How does a small protein grip a surface that is partly greasy and partly charged? It has to cover the nonpolar side chains while giving the polar groups partners to replace the water they lose. Our target, a sugar-phosphate isomerase of the RpiB/LacA/LacB family, poses this problem on a largely helical site.

The target sequence is: MKIAFGCDPNAADLKLALIAKAQQLGHEVKDFGAEDPIYANTAVAVAKAVAAGEFDRGVLVCGTGIGVSIAANKVKGAYCACVTDIYQAQRATLSNNANLIAMGSQVVGVKSAEMFLEEYLKYTFDPASRSGAKVARICEFERED

We start from this 63-residue minibinder: SYYYYVYYLDDDDDISDDDLEDLIEEASNDPSPEGAAAARALIARQKARLYAQYFRRNPEDLQ

In silico complex, binder last:
């Protein structure tokens, strides 16, 4: 898959480790950088590129993961899950069709983050699954403005 | 109930992810204390399964 990465300056090391993990798994990677101190700018840029179909998925990192997740979810067509364990990483794809995930560099260790990334990326969402109607309802609210 | 049956299984690798998630959803919709306890136990089993599967794929990452 084509995967977009971004972070705030504080999470640069974790983002680089996750990029290396995604490349090891055989994915094409675009790094949107770590230089903008305003995390919402980077998060929205990545989310817009994913929502536009330029990338299959996005990965955002900041101190807690919460801020970048909130910012990404302001973008129409972006659905970002803030993940803190391997179960959430699986369900982000299989239950929620999240086209982005967010993680906190102060919340998860690098080895855990690599596990969560691998788990998130190994699945594809099935719209015919039991989750399909639930996800479609979330998307309806967004289209209604 | 069916979620207790899965709770006592000896081999976690025999249950599919979809079947386990169906049991988690059923247990989570049960308002009783037994339903809450079953949901927690099933989620803990799923986490253990996912970690075990990860380390089988990535044995170099064992601590």
């Amino acid at each position: 898959m084509k995967i977009a990465f971004g972070c705030d300056p504080n999470a640069a090391d974790l983002k680089l480790a996750l990029i290396a993990k995604a490349q090891q798994l055989g994915h094409e990677v675009k790094d949107f950088g770590a230089e903008d101190p305003i995390y919402a700018n980077t998060a929205v840029a990545v989310a817009k590129a994913v929502a536009a179909g330029e990338f299959d998925r996005g990965v955002l990192v900041c101190g807690t993961g919460i801020g970048v997740s909130i910012a990404a979810n302001k973008v129409k067509g972006a659905y970002c899950a803030c993940v803190t364990d391997i179960y959430q990483a699986q369900r982000a794809t299989l239950s929620n069709n999240a086209n982005l995930i967010a993680m906190g560099s102060q919340v998860v260790g690098v080895k855990s983050a690599e596990m969560f990334l691998e788990e998130y990326l190994k699945y594809t969402f099935d719209p015919a699954s039991r989750s399909g109607a639930k996800v479609a309802r979330i998307c309806e609210f967004e289209r209604e403005d | 109930s069916y979620y207790y049956y899965v709770y006592y299984l000896d081999d976690d690798d025999d249950i599919s992810d979809d079947d386990l998630e169906d049991l988690i959803e059923e247990a989570s919709n049960d308002p009783s204390p037994e339903g809450a306890a079953a949901a927690r136990a099933l989620i803990a089993r799923q986490k253990a399964r996912l970690y075990a599967q990860y380390f089988r794929r990535n044995p170099e990452d064992l601590q």

Every structure and binding effect described here comes from computation, and none has been measured.

The binder's second and third helices meet the target's Ile86, Tyr87 and Met115, which lie among polar and charged residues. Each step mutates the baseline, meaning the best design so far. Mutated residues always belong to the binder, and the partners they touch belong to the target.

Step 1 makes Y54F and R57Q in the third helix. Tyr54 hydrogen-bonds to the target's Lys21 and rests on Met115 and Glu118, while Arg57 forms salt bridges with Glu118 and Glu119 and lies against Lys122. My guess from the prediction is that the pair greatly weakens binding. No reliable bound arrangement emerges. A hydroxyl and a positive charge disappear together, so either could be responsible.

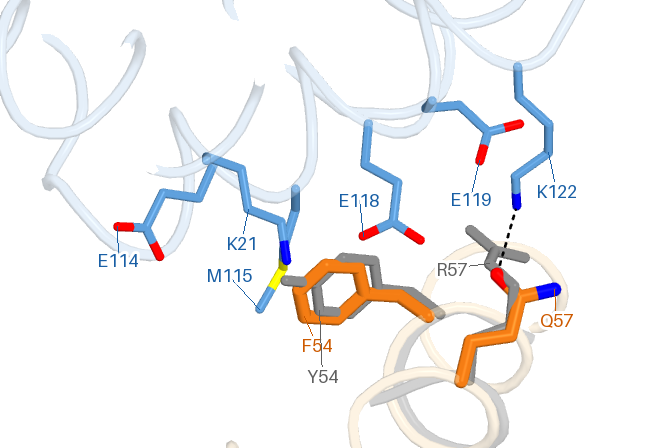
Y54F and R57Q near the target's Lys21, Met115, Glu118 and Glu119, with old side chains gray, new ones orange and target residues blue. Each close-up shows one of several predicted models, with close polar atoms joined by dashes; only those that persist from model to model count as bonds in the text.

Step 2 combines I24V, Y51W, Y54D and E60N. Ile24 touches the target's Tyr87, Tyr51 covers Ile86 and Met115, Tyr54 reaches Lys21, and Glu60 only grazes Gln24. With these mutations present, the binder's predicted hold loosens sharply. The model cannot place it with confidence. One plausible cause is that aspartate replaces a packing ring with negative charge near Glu118.

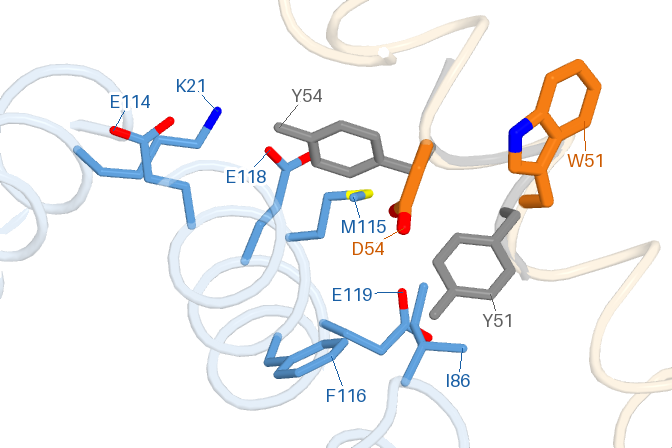
Y54D and Y51W laid onto the baseline pose, near the target's Lys21, Ile86, Met115 and Glu118.

Step 3 makes E25D, Y54F, R57K and D61E. Glu25 pairs with the target's Arg130 and Lys134, Tyr54 with Lys21, Arg57 with Glu118 and Glu119, and Asp61 with Lys111. The variant's computed affinity falls steeply, and its position is uncertain. Every charge is preserved, which suggests that side-chain geometry or the tyrosine hydroxyl matters.

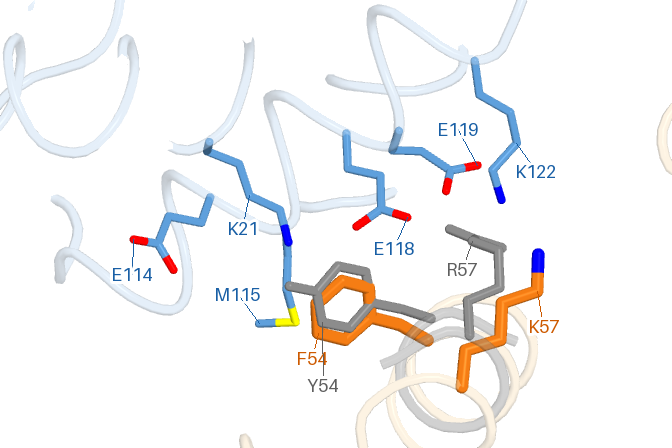
Y54F and R57K beside the target's Lys21, Met115, Glu118 and Glu119.

Step 4 makes E21Q and N58H. The binder's Glu21 hydrogen-bonds to Tyr87 and forms a salt bridge with Arg91. Asn58, in the loop after the third helix, hydrogen-bonds to the target's Lys21 and Glu118. Predicted recognition about equals the baseline's, so neither mutation is kept. Gln21 retains the hydrogen bond and still lies against Arg91, while His58 bonds to and packs against Glu118. The lost salt bridge and Lys21 bond seem dispensable in this combination.

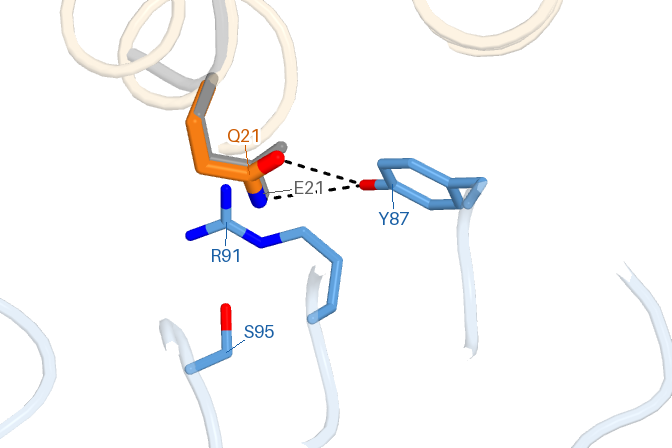
E21Q beside the target's Tyr87, Arg91 and Ser95.

Step 5 makes I43V and Y51E in the third helix, where Ile43 touches the target's Tyr87 and Tyr51 touches Ile86 and Met115. Taken together, they appear to favor binding in the prediction, and both enter the baseline. Val43 still meets Tyr87, and Glu51 meets Ile86 but, in this model, no longer Met115. The contacts do not explain the gain.

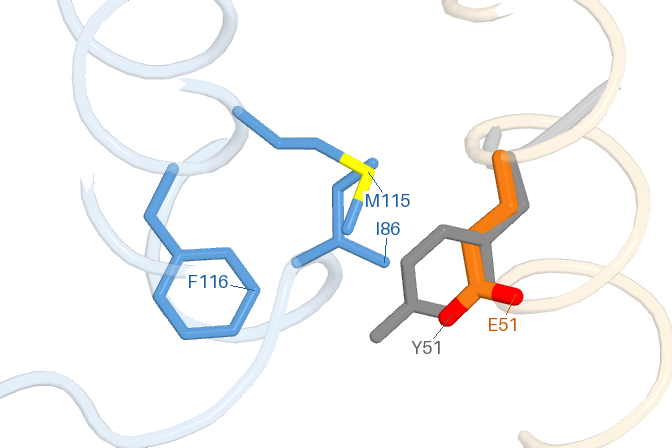
Y51E near the target's Ile86, Met115 and Phe116.

Step 6 combines D17S, E25H, L50V and N58R. Asp17 hydrogen-bonds to the target's Gln90, Glu25 pairs with Arg130 and Lys134, Leu50 lies against Ile86, Gln90 and Glu119, and Asn58 bonds to Lys21 and Glu118. I expect from the model that this set weakens binding severely. No dependable complex results. Lost salt bridges and a shorter side chain at position 50 are both reasonable suspects.

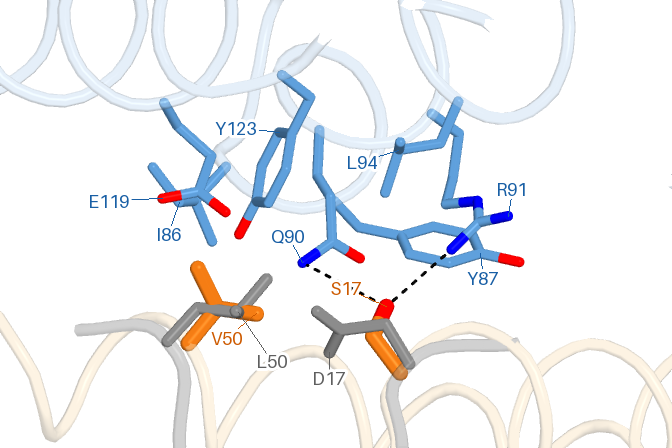
L50V and D17S near the target's Ile86, Tyr87, Gln90 and Glu119.

Step 7 makes E25K and L50K, replacing the acid that pairs with the target's Arg130 and Lys134 and the leucine that covers Ile86. Provided both lysines are present, the hold is predicted to loosen greatly. The binder finds no clear seat. Presumably one lysine faces like charges, while the other brings a charge into a contact that suits hydrocarbon.

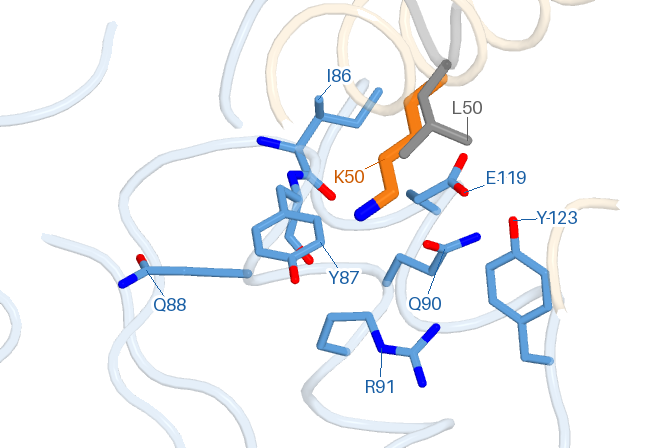
L50K laid onto the baseline pose, near the target's Ile86, Tyr87 and Gln90.

Step 8 makes L50W and Y54F. These residues sit one helical turn apart, Leu50 against the target's Ile86 and Gln90, and Tyr54 against Met115 with its hydroxyl reaching Lys21. Modelled affinity drops sharply, and no trustworthy pose remains. Both replacements are hydrophobic, but tryptophan may be too bulky, and phenylalanine cannot make the hydrogen bond.

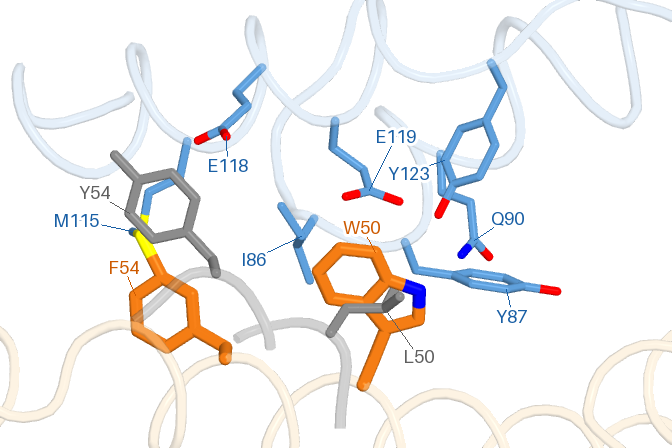
L50W and Y54F beside the target's Ile86, Gln90, Met115 and Glu118.

Step 9 makes Q46L and Y54V. Gln46 hydrogen-bonds to the target's Gln90, and Tyr54 to Lys21. Predicted recognition is far poorer than in the baseline, with the binder's placement unresolved. Neither new side chain can hydrogen-bond, and valine is probably too short to cover Met115 as the ring does.

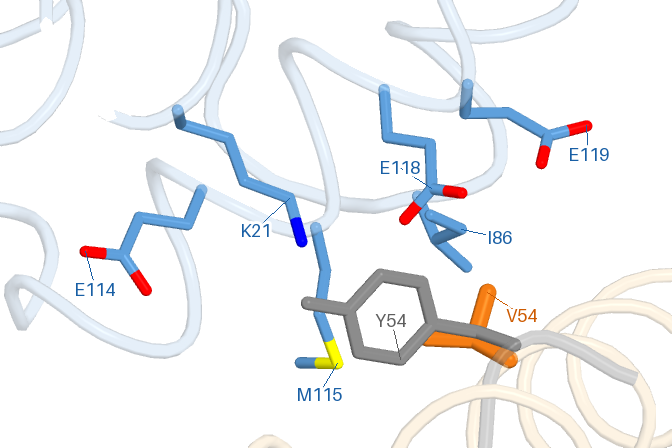
Y54V near the target's Lys21, Met115 and Glu118.

Step 10 combines D17Y, E25K, V43M and E51I. Asp17 contacts the target's Gln90, Glu25 pairs with Arg130 and Lys134, Val43 touches Tyr87, and Glu51 touches Ile86. As a group, these appear strongly to disfavor computed binding. There is no credible pose to inspect. Charge reversal at position 25 is again a candidate, though crowding by the larger residues could contribute.

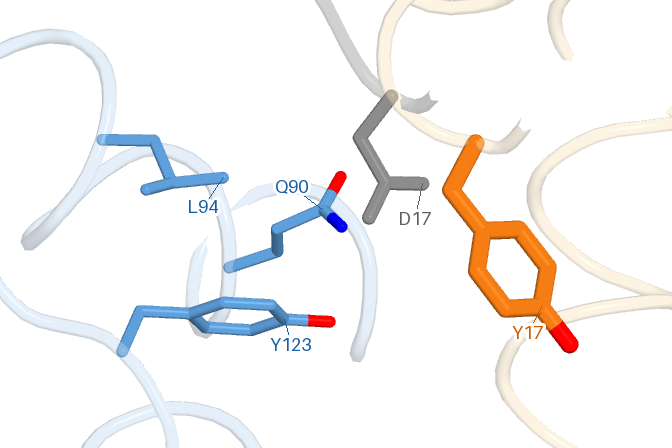
D17Y laid onto the baseline pose, near the target's Gln90, Leu94 and Tyr123.

Step 11 makes E21Q, L23A, Q46F and L62A. The binder's Glu21 contacts Tyr87 and Arg91, Gln46 hydrogen-bonds to Gln90, and neither leucine steadily touches the target. My reading of the prediction is that the set strengthens binding, and all four join the baseline. Phe46 packs against Tyr87 and Gln90, Gln21 keeps its contacts except for the salt bridge, and the alanines stay off the interface. Aromatic packing is the likeliest explanation, especially as E21Q brought no gain in step 4, but no variant isolates it.

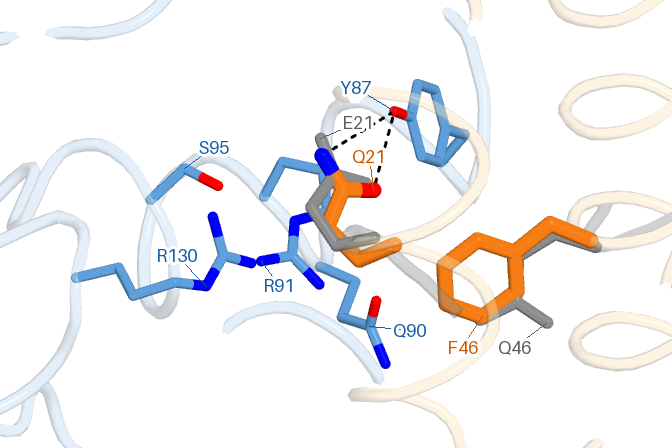
E21Q and Q46F beside the target's Tyr87, Gln90 and Arg91.

Step 12 combines D19E, E25D, R57E and N58Y. Asp19 has no lasting partner, Glu25 now pairs only with the target's Lys134, Arg57 bridges Glu118 and Glu119, and Asn58 bonds to Lys21 and Glu118. With these in place, the modelled hold loosens. Glu19 remains unengaged, Asp25 switches to Arg130, Tyr58 keeps Glu118 but loses Lys21, and Glu57 makes no steady contact. Losing the arginine's salt bridges probably accounts for much of the cost.

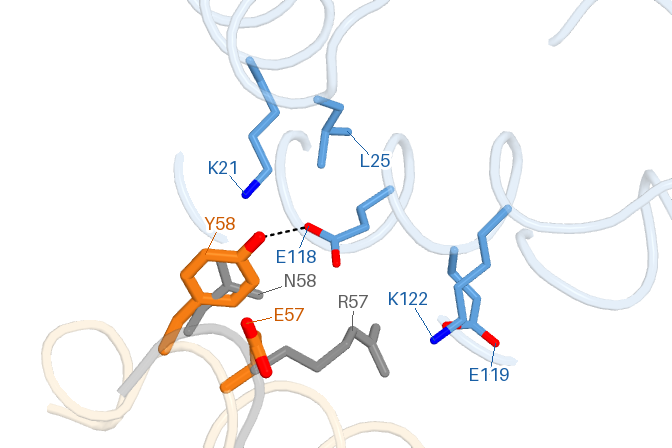
N58Y and R57E near the target's Lys21, Glu118, Glu119 and Lys122.

Step 13 makes Q21E, V43I, F46K and E51Y, three of which restore starting residues. Gln21, Val43 and Phe46 all touch the target's Tyr87, and Glu51 now touches both Ile86 and Met115. The variant's predicted affinity decreases. Glu21 regains its salt bridge, and Ile43 and Tyr51 keep their positions' partners. Lys46 touches Tyr87 and bonds to Gln90 but sits near the positive Arg91, while the binder's Ile24 loses Tyr87. Repulsion and poorer packing may outweigh the recovered bridge.

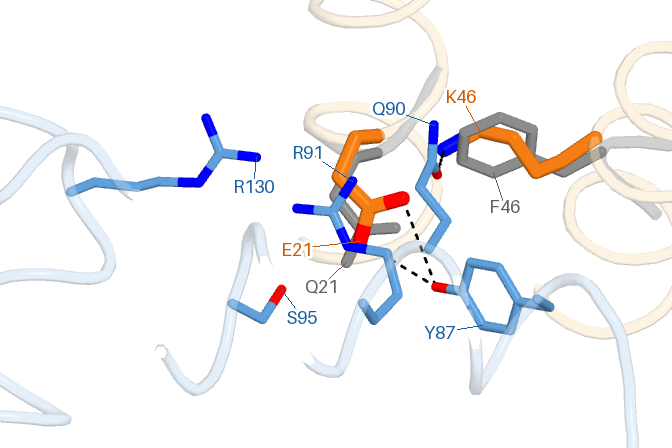
Q21E and F46K beside the target's Tyr87, Gln90 and Arg91.

Step 14 makes L50E and Y54H. Leu50 covers the target's Ile86 and Gln90, and Tyr54 spans Lys21, Met115 and Glu118. Computed recognition is much poorer than in the baseline, and no convincing complex forms. Burying a carboxylate against Ile86 is likely costly, and histidine lacks tyrosine's reach.

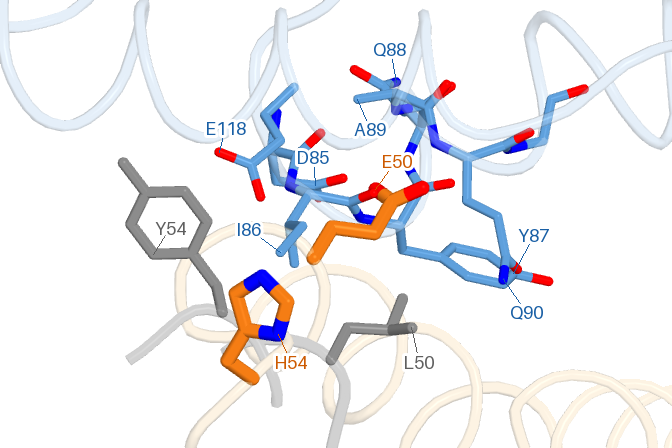
L50E and Y54H laid onto the baseline pose, near the target's Ile86, Tyr87, Gln90 and Glu118.

Step 15 makes Y3R in the first helix and R45Y in the third. Neither original residue has a steady target contact. Together they appear neutral for predicted binding, and the baseline stands. The replacements also stay clear of the target, which probably explains why such large chemical changes matter so little.

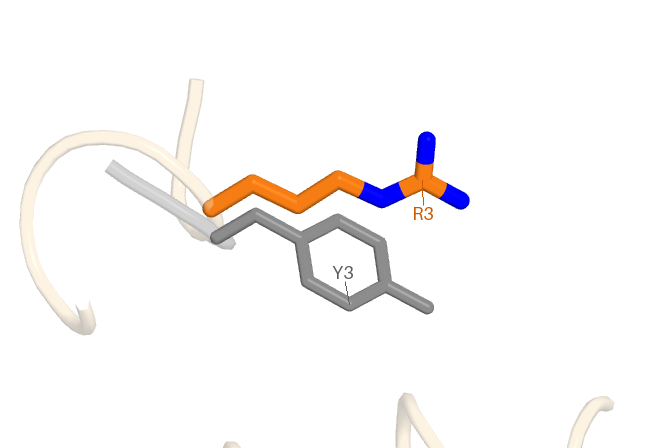
Y3R, with no target residue close enough to be drawn.

Step 16 makes R57E and N58S. Arg57 pairs with the target's Glu118 and Glu119, and Asn58 bonds to Lys21 and Glu118. My expectation from the model is that binding weakens greatly. Glu57 sits near the like-charged Glu118, and Ser58 loses contact. The binder's Tyr54 picks up Glu119, but its Asp17, Ile24 and Glu51 lose Gln90, Tyr87 and Met115 respectively. Local repulsion may be shifting the whole binder.

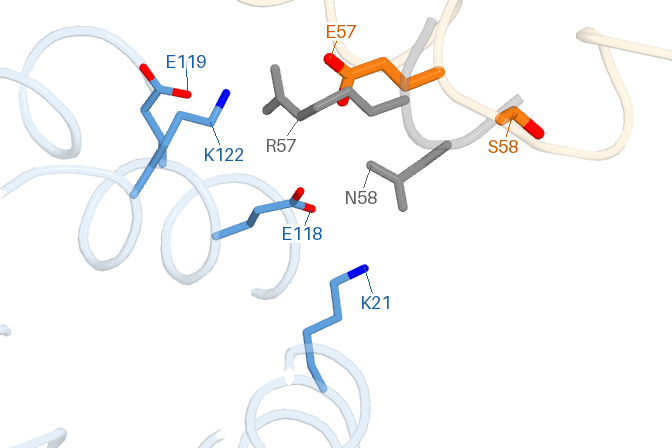
R57E and N58S near the target's Lys21, Glu118, Glu119 and Lys122.

Step 17 combines D17A, E25N, F46Y and K47Y. Asp17 bonds to the target's Gln90, Glu25 pairs with Lys134, Phe46 covers Tyr87 and Gln90, and Lys47 pairs with Asp85 while lying across Ile86 and Tyr87. Provided all four are present, the hold is expected to loosen drastically. The bound position becomes uncertain, plausibly because two salt bridges and a hydrogen bond are removed at once.

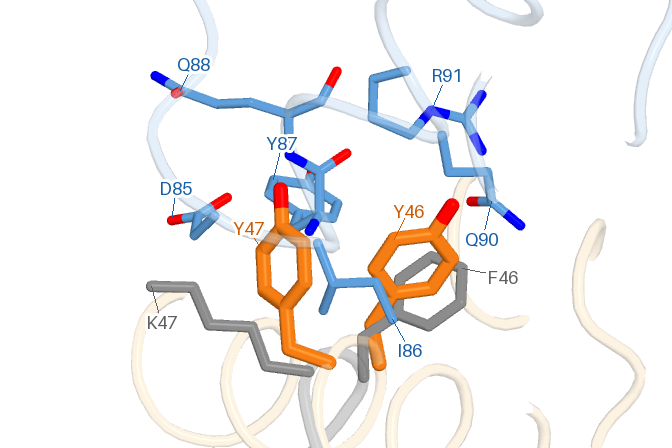
K47Y and F46Y laid onto the baseline pose, near the target's Asp85, Ile86, Tyr87 and Gln90.

The best design is therefore the one from step 11, carrying E21Q, L23A, I43V, Q46F, Y51E and L62A. It is predicted to bind far better than the start, with a confidently modelled interface.

Its sequence is: SYYYYVYYLDDDDDISDDDLQDAIEEASNDPSPEGAAAARALVARFKARLEAQYFRRNPEDAQ

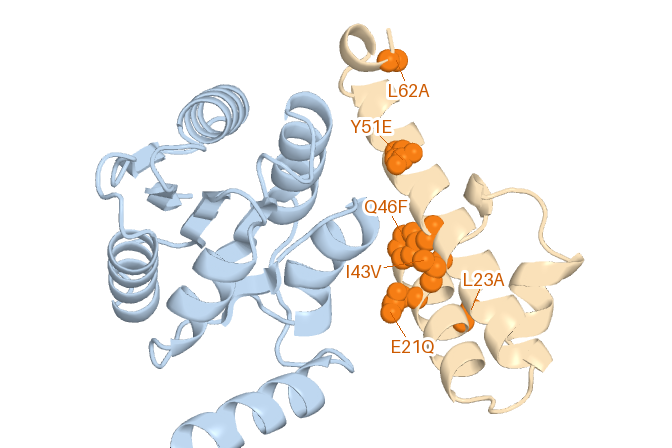
The final complex, with the target pale blue, the binder pale orange and side chains that differ from the start as orange spheres.

What does this target want? Since mutations always came in groups, the preferences at single positions are inferences. The predictions favor nonpolar cover for the target's Ile86 and Tyr87, supplied by the binder's Ile24, Val43, Phe46 and Leu50. They also favor tyrosine at position 54, whose ring meets Met115 while its hydroxyl reaches Lys21. Every variant replacing Leu50 or Tyr54 loses a reliable pose.

Around this core, the predictions favor complementary polar groups on the binder: Arg57 for Glu118 and Glu119, Lys47 for Asp85, acids at positions 22 and 25 for Arg130 and Lys134, and hydrogen bonds from Asp17 to Gln90 and from Asn58 to Glu118. Position 21 can do without a charge, and position 51 without a ring. The changes they disfavor are positive charge at 25 or 46, negative charge at 57, a charged or resized side chain at 50, and anything that gives up the combined ring and hydroxyl at 54.